Engineer: The target is large ribosomal subunit protein uL22 from a Poribacteria bacterium: MSARAVAKNAPLSAQKVRLVADLVRNKTVNEAVDLLHYNGNRASHIVGRLLKSAVANAEELDATEAWHEGADLDPDALFVKKIFVDEGVTMKRIRPRARGMAFRVLRRRCHITLEVDDR

The starting nanobody, numbered sequentially rather than by an antibody scheme, is: QVQLVESGGGLVQAGGSLRLSCVVSGSTFGVLRMGWYRQAPGKQRELVAAITSGGRIYYVDSVKGRFTISKDNAKKTVYLQMNSLKPEDTADYFCNLRRFDGGLRRVWGQGTQVTVSS

A model of the two together, with the target as the first chain:
Amino acid sequence: MSARAVAKNAPLSAQKVRLVADLVRNKTVNEAVDLLHYNGNRASHIVGRLLKSAVANAEELDATEAWHEGADLDPDALFVKKIFVDEGVTMKRIRPRARGMAFRVLRRRCHITLEVDDR
Amino acid sequence: QVQLVESGGGLVQAGGSLRLSCVVSGSTFGVLRMGWYRQAPGKQRELVAAITSGGRIYYVDSVKGRFTISKDNAKKTVYLQMNSLKPEDTADYFCNLRRFDGGLRRVWGQGTQVTVSS
Repeated sequence: MSARAVAKNAPLSAQKVRLVADLVRNKTVNEAVDLLHYNGNRASHIVGRLLKSAVANAEELDATEAWHEGADLDPDALFVKKIFVDEGVTMKRIRPRARGMAFRVLRRRCHITLEVDDR
Repeated sequence: QVQLVESGGGLVQAGGSLRLSCVVSGSTFGVLRMGWYRQAPGKQRELVAAITSGGRIYYVDSVKGRFTISKDNAKKTVYLQMNSLKPEDTADYFCNLRRFDGGLRRVWGQGTQVTVSS
């Protein structure tokens, strides 16, 4: 049994988050932390918080011996097994401009699923 | 830098009680869980009890109803109250801490010996 976390309605486009997802996919948790820190953008911070949540869920399973039928979770082997991004609802907003013209601004959202495992 | 110091082990007769203490030296920021493991000679280390940062408590089946894990956040201490001790409980007992602060890390104490005579 792997451990997962989901961020629903993250205030970013799926495309921007997928770039960061590709960076950390199949990396150990500790490698992923370093990559996200170095990369440093908004998507990296969101994925970083999600990673922490998934790791906390894995530690909860390990504490109950539900982690792979009671196997000891190895923190050095824990890795990002799955990370994928679904498009969410796009919000349309209208911004007035000084020249009397209005234009639409899109507020894209996405859903991020991150799963960690040590096997 | 975080260190764990266990105390409270010793020799006790079957049916007796001991209280183990594990004091955290250093910051507790990012701690996800703490727990007690034990290792008898020639056997693999096994989880005995754990307490998560969210307050969930878990025990291995062989100690349920006899052992109680608790924590005192002000003293940065985790306890294992061991009642109705059996010779099978004889082992080295280790405090363990898991934290996620700039990375996922595991910290072990040096251990305290519990010997239960029949």

How does it sit?

Analyst: Every structure and outcome here is a computed estimate, not a measurement. The binder's Phe100 and Leu104, in CDR3, lie on a largely hydrophobic patch that includes the target's Val29, Val33, Val55 and Pro75. Beside it, binder arginines 33, 56, 98 and 106 form salt bridges with an acidic stretch comprising Glu59, Glu60, Asp62, Asp72 and Asp74.

Engineer: The first design changes tyrosine 58 to lysine in CDR2 and arginine 98 to leucine in CDR3. Tyr58 rests on the target's Ala63 and Thr64, while Arg98 pairs with Glu59, Asp62 and Asp72. What happens?

Analyst: The modelled interface improves, making this the incumbent. Lys58 forms a salt bridge with the target's Asp62, and Leu98 gives up the arginine's charge pairs to lie against Pro75. Lysine plausibly suits this acidic surface, but neither change can take the credit alone.

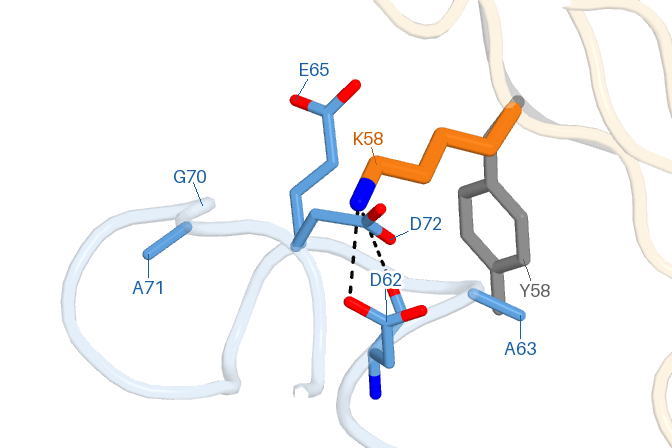
Tyrosine 58 to lysine near target Asp62, Ala63 and Glu65, with the old binder overlaid on the new pose, the old side chain gray, the new orange and target residues blue. In every panel, a dashed line is a polar contact in that particular model; the text goes by what most predictions agree on, which may be fewer bonds.

Engineer: What about leucine 32 to arginine? In the incumbent, this CDR1 residue only grazes the target's Val55 and Glu59.

Analyst: It ranks far worse, and no reliable pose emerges. Such light contacts explain little, though a long, charged side chain may fit poorly beside the target's Val55.

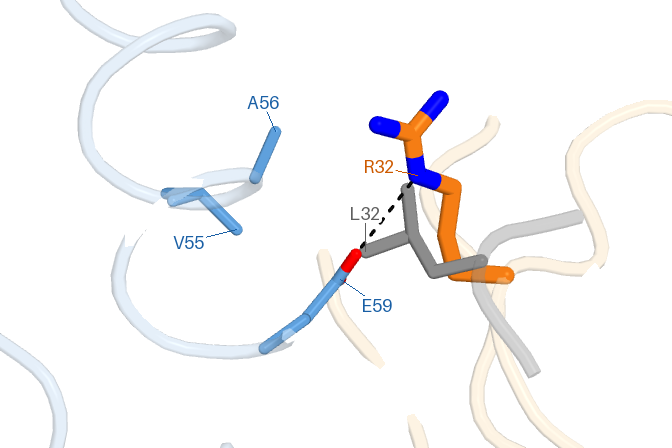
Leucine 32 to arginine, with target Val55, Ala56 and Glu59.

Engineer: Next come threonine 52 to glutamate and lysine 58 to asparagine, both in CDR2. Thr52 brushes the target's Glu59 and Ala63, and Lys58 pairs with Asp62.

Analyst: The modelled interface deteriorates sharply, leaving the placement uncertain. Adding a negative charge and removing a positive one could each hurt opposite an acidic surface.

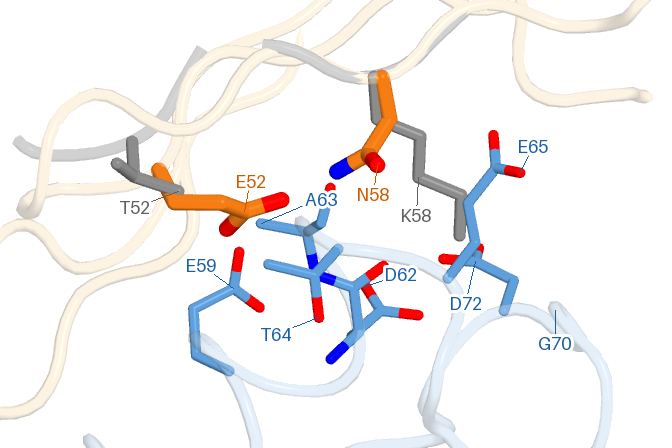
Lysine 58 to asparagine and threonine 52 to glutamate, overlaid on the earlier pose near target Glu59, Asp62 and Ala63.

Engineer: And leucine 104 to arginine? The leucine sits against the target's Val29, Val55 and Pro75, with a backbone hydrogen bond to Asn30.

Analyst: That ranks far worse, without a dependable pose. Its packing partners are nonpolar, so they probably offer nothing to compensate for burying a charge.

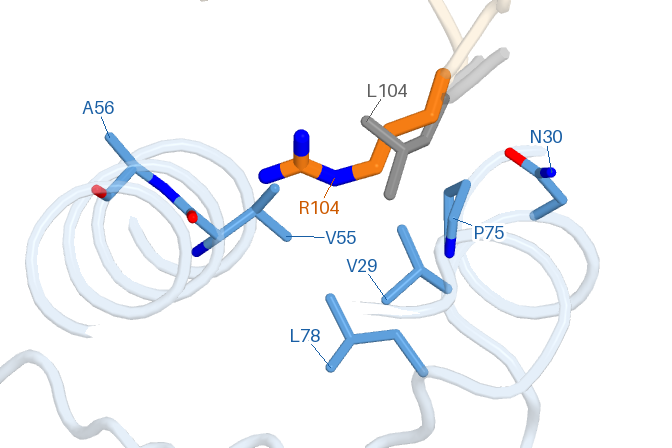
Leucine 104 to arginine, overlaid on the earlier pose beside target Val29, Asn30, Val55 and Pro75.

Engineer: Suppose we change leucine 98 to serine, where the leucine leans on the target's Pro75.

Analyst: The ranking is essentially unchanged, so the incumbent stays. Ser98 hydrogen-bonds to the target's Glu59, while the binder's Phe100 loses Leu51 and its Leu104 loses Val29. The polar contact may roughly offset the lost packing.

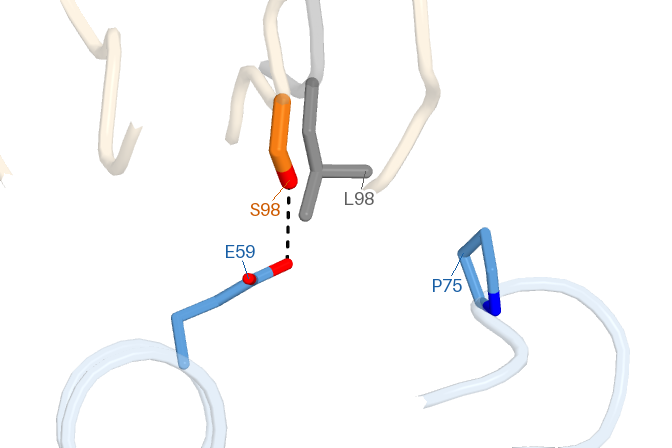
Leucine 98 to serine, with target Glu59 and Pro75.

Engineer: Then there are glycine 102 to isoleucine and arginine 106 to leucine, in CDR3. Gly102 skims the target's Val33. Arg106 pairs with Asp72, hydrogen-bonds to the Leu73 backbone and touches Pro75.

Analyst: The modelled interface holds about level, and neither change is kept. Ile102 hardly reaches the target's Val33 either. Leu106 retains only Pro75, but the binder's Lys58 now pairs with Asp72, perhaps making up for the arginine.

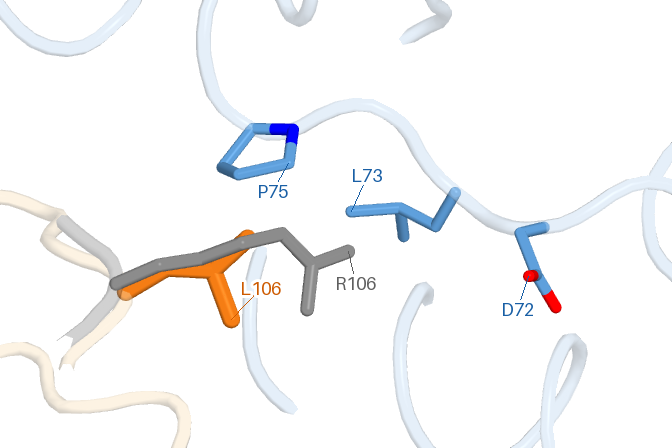
Arginine 106 to leucine, with target Asp72, Leu73 and Pro75.

Engineer: How about arginine 56 to alanine with phenylalanine 100 to glutamine? Arg56, in CDR2, pairs with the target's Glu60 and touches Thr64. Phe100 covers Val29, Val33, Leu51, Lys52 and Val55.

Analyst: This design ranks worse, and its pose is too uncertain to read. It removes a salt bridge and puts a polar amide on a greasy patch, and either could be responsible.

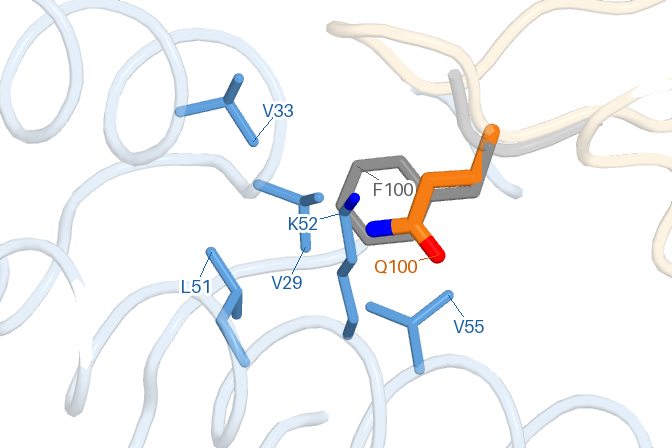
Phenylalanine 100 to glutamine, with target Val29, Val33, Leu51, Lys52 and Val55.

Engineer: Now take tyrosine 59 to arginine and phenylalanine 100 to proline. The binder's Tyr59, in CDR2, just reaches the target's Glu65, and Phe100 covers that same patch.

Analyst: Here the modelled interface deteriorates greatly, with no trustworthy placement. Proline lacks the aromatic ring's reach and constrains the loop backbone, a likely cost, although Arg59 may contribute.

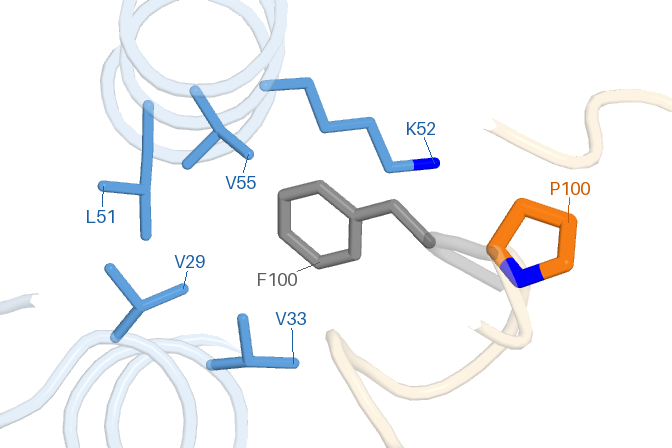
Phenylalanine 100 to proline, with target Val29, Val33, Leu51, Lys52 and Val55.

Engineer: What of arginine 33 to isoleucine with leucine 104 to glycine? Arg33, in CDR1, pairs with the target's Glu59, Asp62 and Asp72, while Leu104 contacts Val29, Val55 and Pro75.

Analyst: It ranks far worse, and the prediction settles on no clear pose. Isoleucine cannot form salt bridges and glycine has no side chain to pack, so both parts of the interface probably suffer.

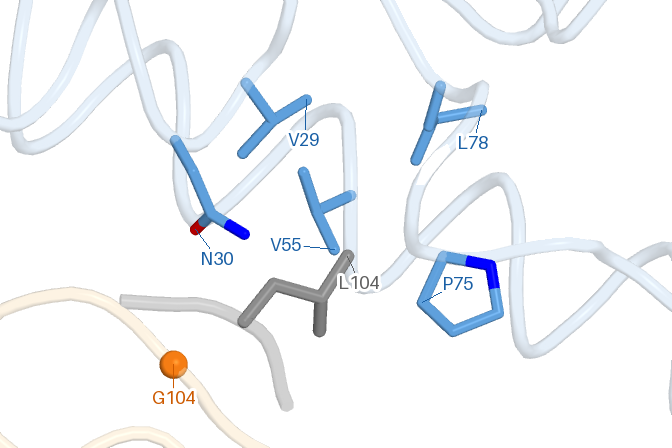
Leucine 104 to glycine, overlaid on the earlier pose beside target Val29, Val55 and Pro75.

Engineer: Another design combines lysine 58 to asparagine with glycine 103 to valine. Lys58 contacts the target's Asp62, Ala63 and Glu65, and Gly103, in CDR3, lightly touches Asn30 and Val33.

Analyst: A large deterioration of the modelled interface follows, with the pose in doubt. Both Asn58 designs fare badly, suggesting that the lysine's charge matters, but neither isolates it. Valine could also strain a turn that needs glycine's flexibility.

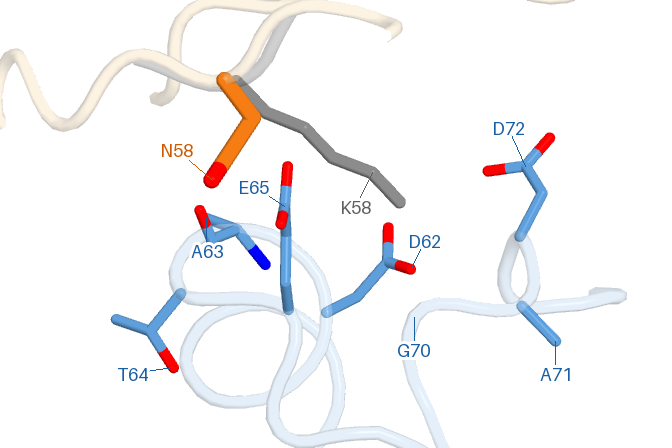
Lysine 58 to asparagine, overlaid on the earlier pose near target Asp62, Ala63, Glu65 and Asp72.

Engineer: Consider arginine 33 to tyrosine and leucine 98 to glutamine. Arg33 engages the target's Glu59, Asp62 and Asp72, and Leu98 touches Pro75.

Analyst: The pair ranks far worse and yields no credible pose. Since polar serine is tolerated at 98, I suspect the loss of Arg33's charge, though the changes remain entangled.

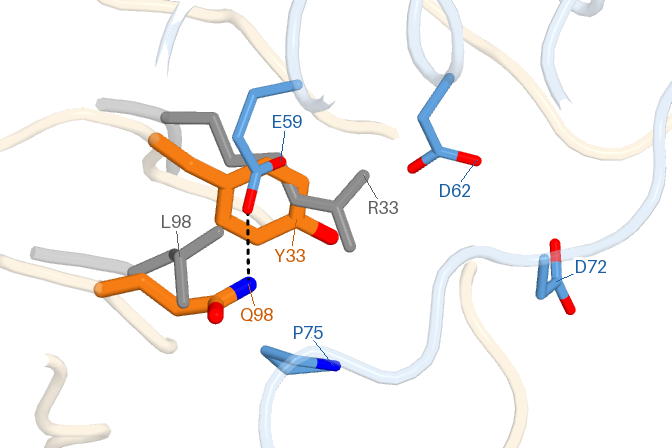
Arginine 33 to tyrosine and leucine 98 to glutamine, with target Glu59, Asp62, Asp72 and Pro75.

Engineer: And arginine 33 to methionine alone, facing those same acidic residues?

Analyst: The modelled interface deteriorates severely, again without a secure placement. This isolates position 33. Methionine is long and flexible but neutral, which points to the arginine's charged, hydrogen-bonding tip as what matters, consistent with the isoleucine and tyrosine designs.

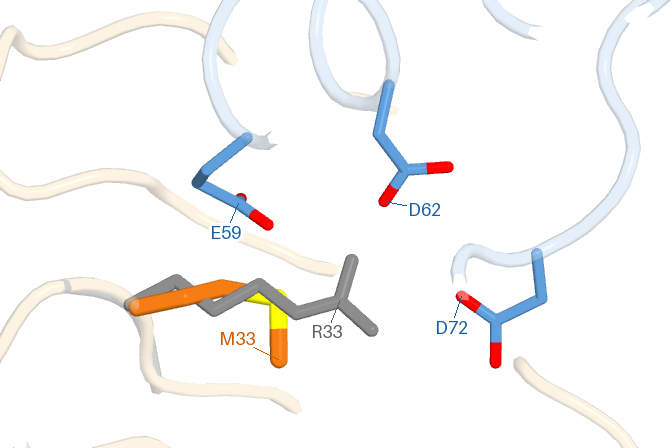
Arginine 33 to methionine, overlaid on the earlier pose near target Glu59, Asp62 and Asp72.

Engineer: What does arginine 106 to glutamine do? The arginine contacts the target's Asp72, Pro75 and Leu73 backbone.

Analyst: It ranks better and becomes the incumbent, retaining Lys58 and Leu98. Gln106 keeps only the target's Pro75. Asp72 gains the binder's Lys58 as a partner but loses Arg33 and the framework's Tyr37. The contacts don't explain the gain, as the Leu106 design shifts similarly without improving. Charge at 106 seems dispensable.

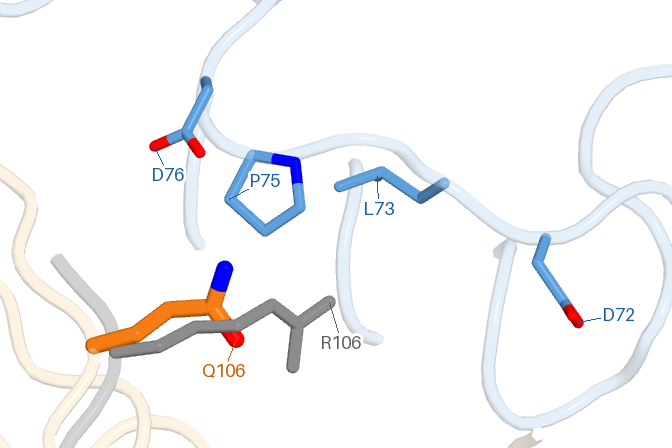
Arginine 106 to glutamine, with target Asp72, Leu73, Pro75 and Asp76.

Engineer: From there, we have arginine 56 to glycine and phenylalanine 100 to leucine. Arg56 pairs with the target's Glu60 and touches Thr64, while Phe100 spans Val29, Val33, Leu51, Lys52 and Val55.

Analyst: The result ranks worse. Leu100 reaches only the target's Lys52 and Val55. Gly56 makes scant contact, although the binder's Thr52 and Gly54 backbone now engage Glu60. Either the reduced packing or the missing salt bridge could account for the decline.

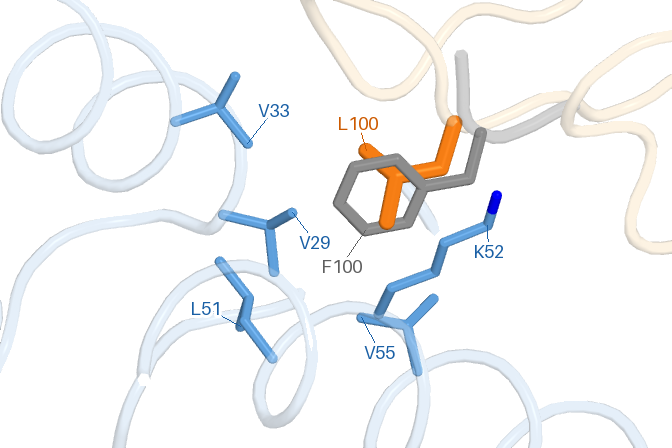
Phenylalanine 100 to leucine, with target Val29, Val33, Leu51, Lys52 and Val55.

Engineer: What about leucine 98 to arginine, restoring the starting residue? In the incumbent, the leucine lies against the target's Glu59 and Pro75.

Analyst: The modelled interface improves greatly, and this is the new incumbent. Arg98 keeps that packing, forms salt bridges with the target's Glu59, Asp62 and Asp72, and hydrogen-bonds to the Leu73 backbone. The binder's Arg33 and Tyr37 regain Asp72, while Lys58 releases it. Arginine apparently satisfies this acidic cluster as leucine and serine cannot, which suggests that the first design's gain comes from Lys58.

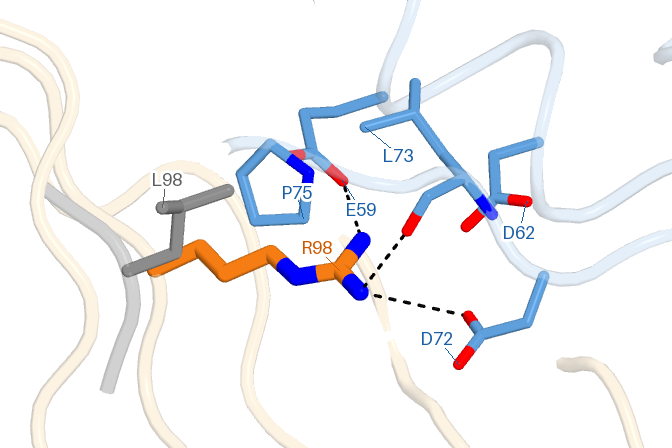
Leucine 98 to arginine, with target Glu59, Asp62, Asp72, Leu73 and Pro75.

Engineer: And phenylalanine 100 to leucine by itself on this incumbent? The ring contacts the target's Val29, Val33, Lys52 and Val55.

Analyst: That ranks far worse. Leu100 loses the target's Val29 and Val33, the binder's Leu32 slips off Val55 and Ala56, and Arg33 loses its salt bridge to Glu59. Hydrophobicity alone seems insufficient: the patch probably needs the ring's breadth, which also fits the glutamine and proline designs.

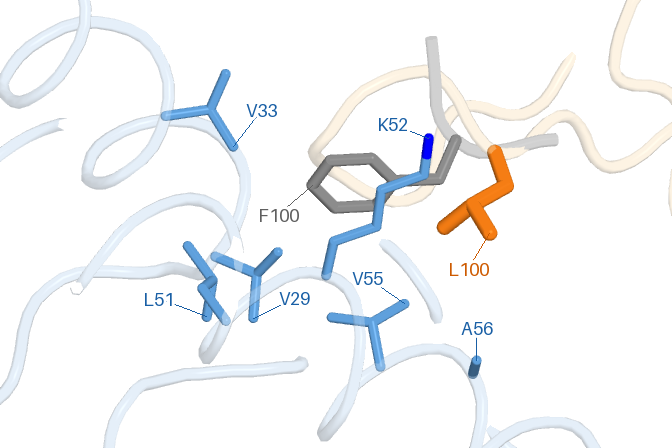
Phenylalanine 100 to leucine, with target Val29, Val33, Lys52, Val55 and Ala56.

Engineer: Which design is best overall?

Analyst: The one carrying tyrosine 58 to lysine and arginine 106 to glutamine, with Arg98 restored. It ranks far better than the start and has a confidently predicted interface: QVQLVESGGGLVQAGGSLRLSCVVSGSTFGVLRMGWYRQAPGKQRELVAAITSGGRIKYVDSVKGRFTISKDNAKKTVYLQMNSLKPEDTADYFCNLRRFDGGLRQVWGQGTQVTVSS

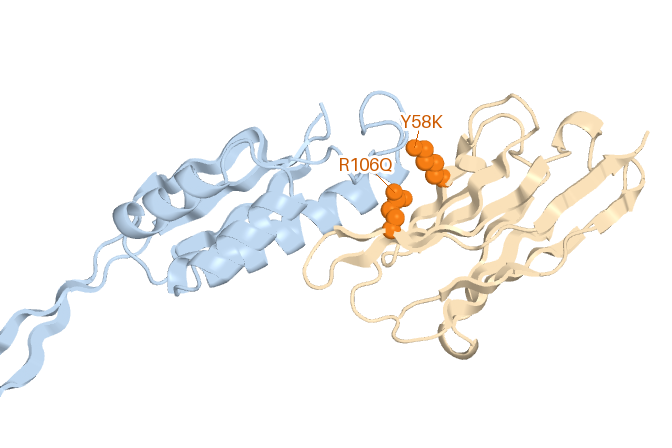
The final complex, with the target pale blue, the binder pale orange and side chains that differ from the start as orange spheres.

Engineer: So what does this target want from a binder?

Analyst: The predictions favor positive charge and hydrophobic packing, each in its own place. Binder Arg33 and Arg98 meet the target's Glu59, Asp62 and Asp72, where helix gives way to loop. Lys58 appears to help, reaching Asp62 and the backbone of Gly70 and Ala71. On the nonpolar side, they favor a broad aromatic Phe100 over the target's Val29, Val33 and Val55, with Leu32 and Leu104 packing nearby. At binder position 106, neutral glutamine beside the target's Pro75 is preferred to arginine.

They disfavor neutralizing binder position 33, shrinking the ring at 100, and putting arginine at 32 or 104. Glutamate at 52, asparagine at 58, valine at 103 and small residues at 56 are also suspect, though they appear only in paired changes.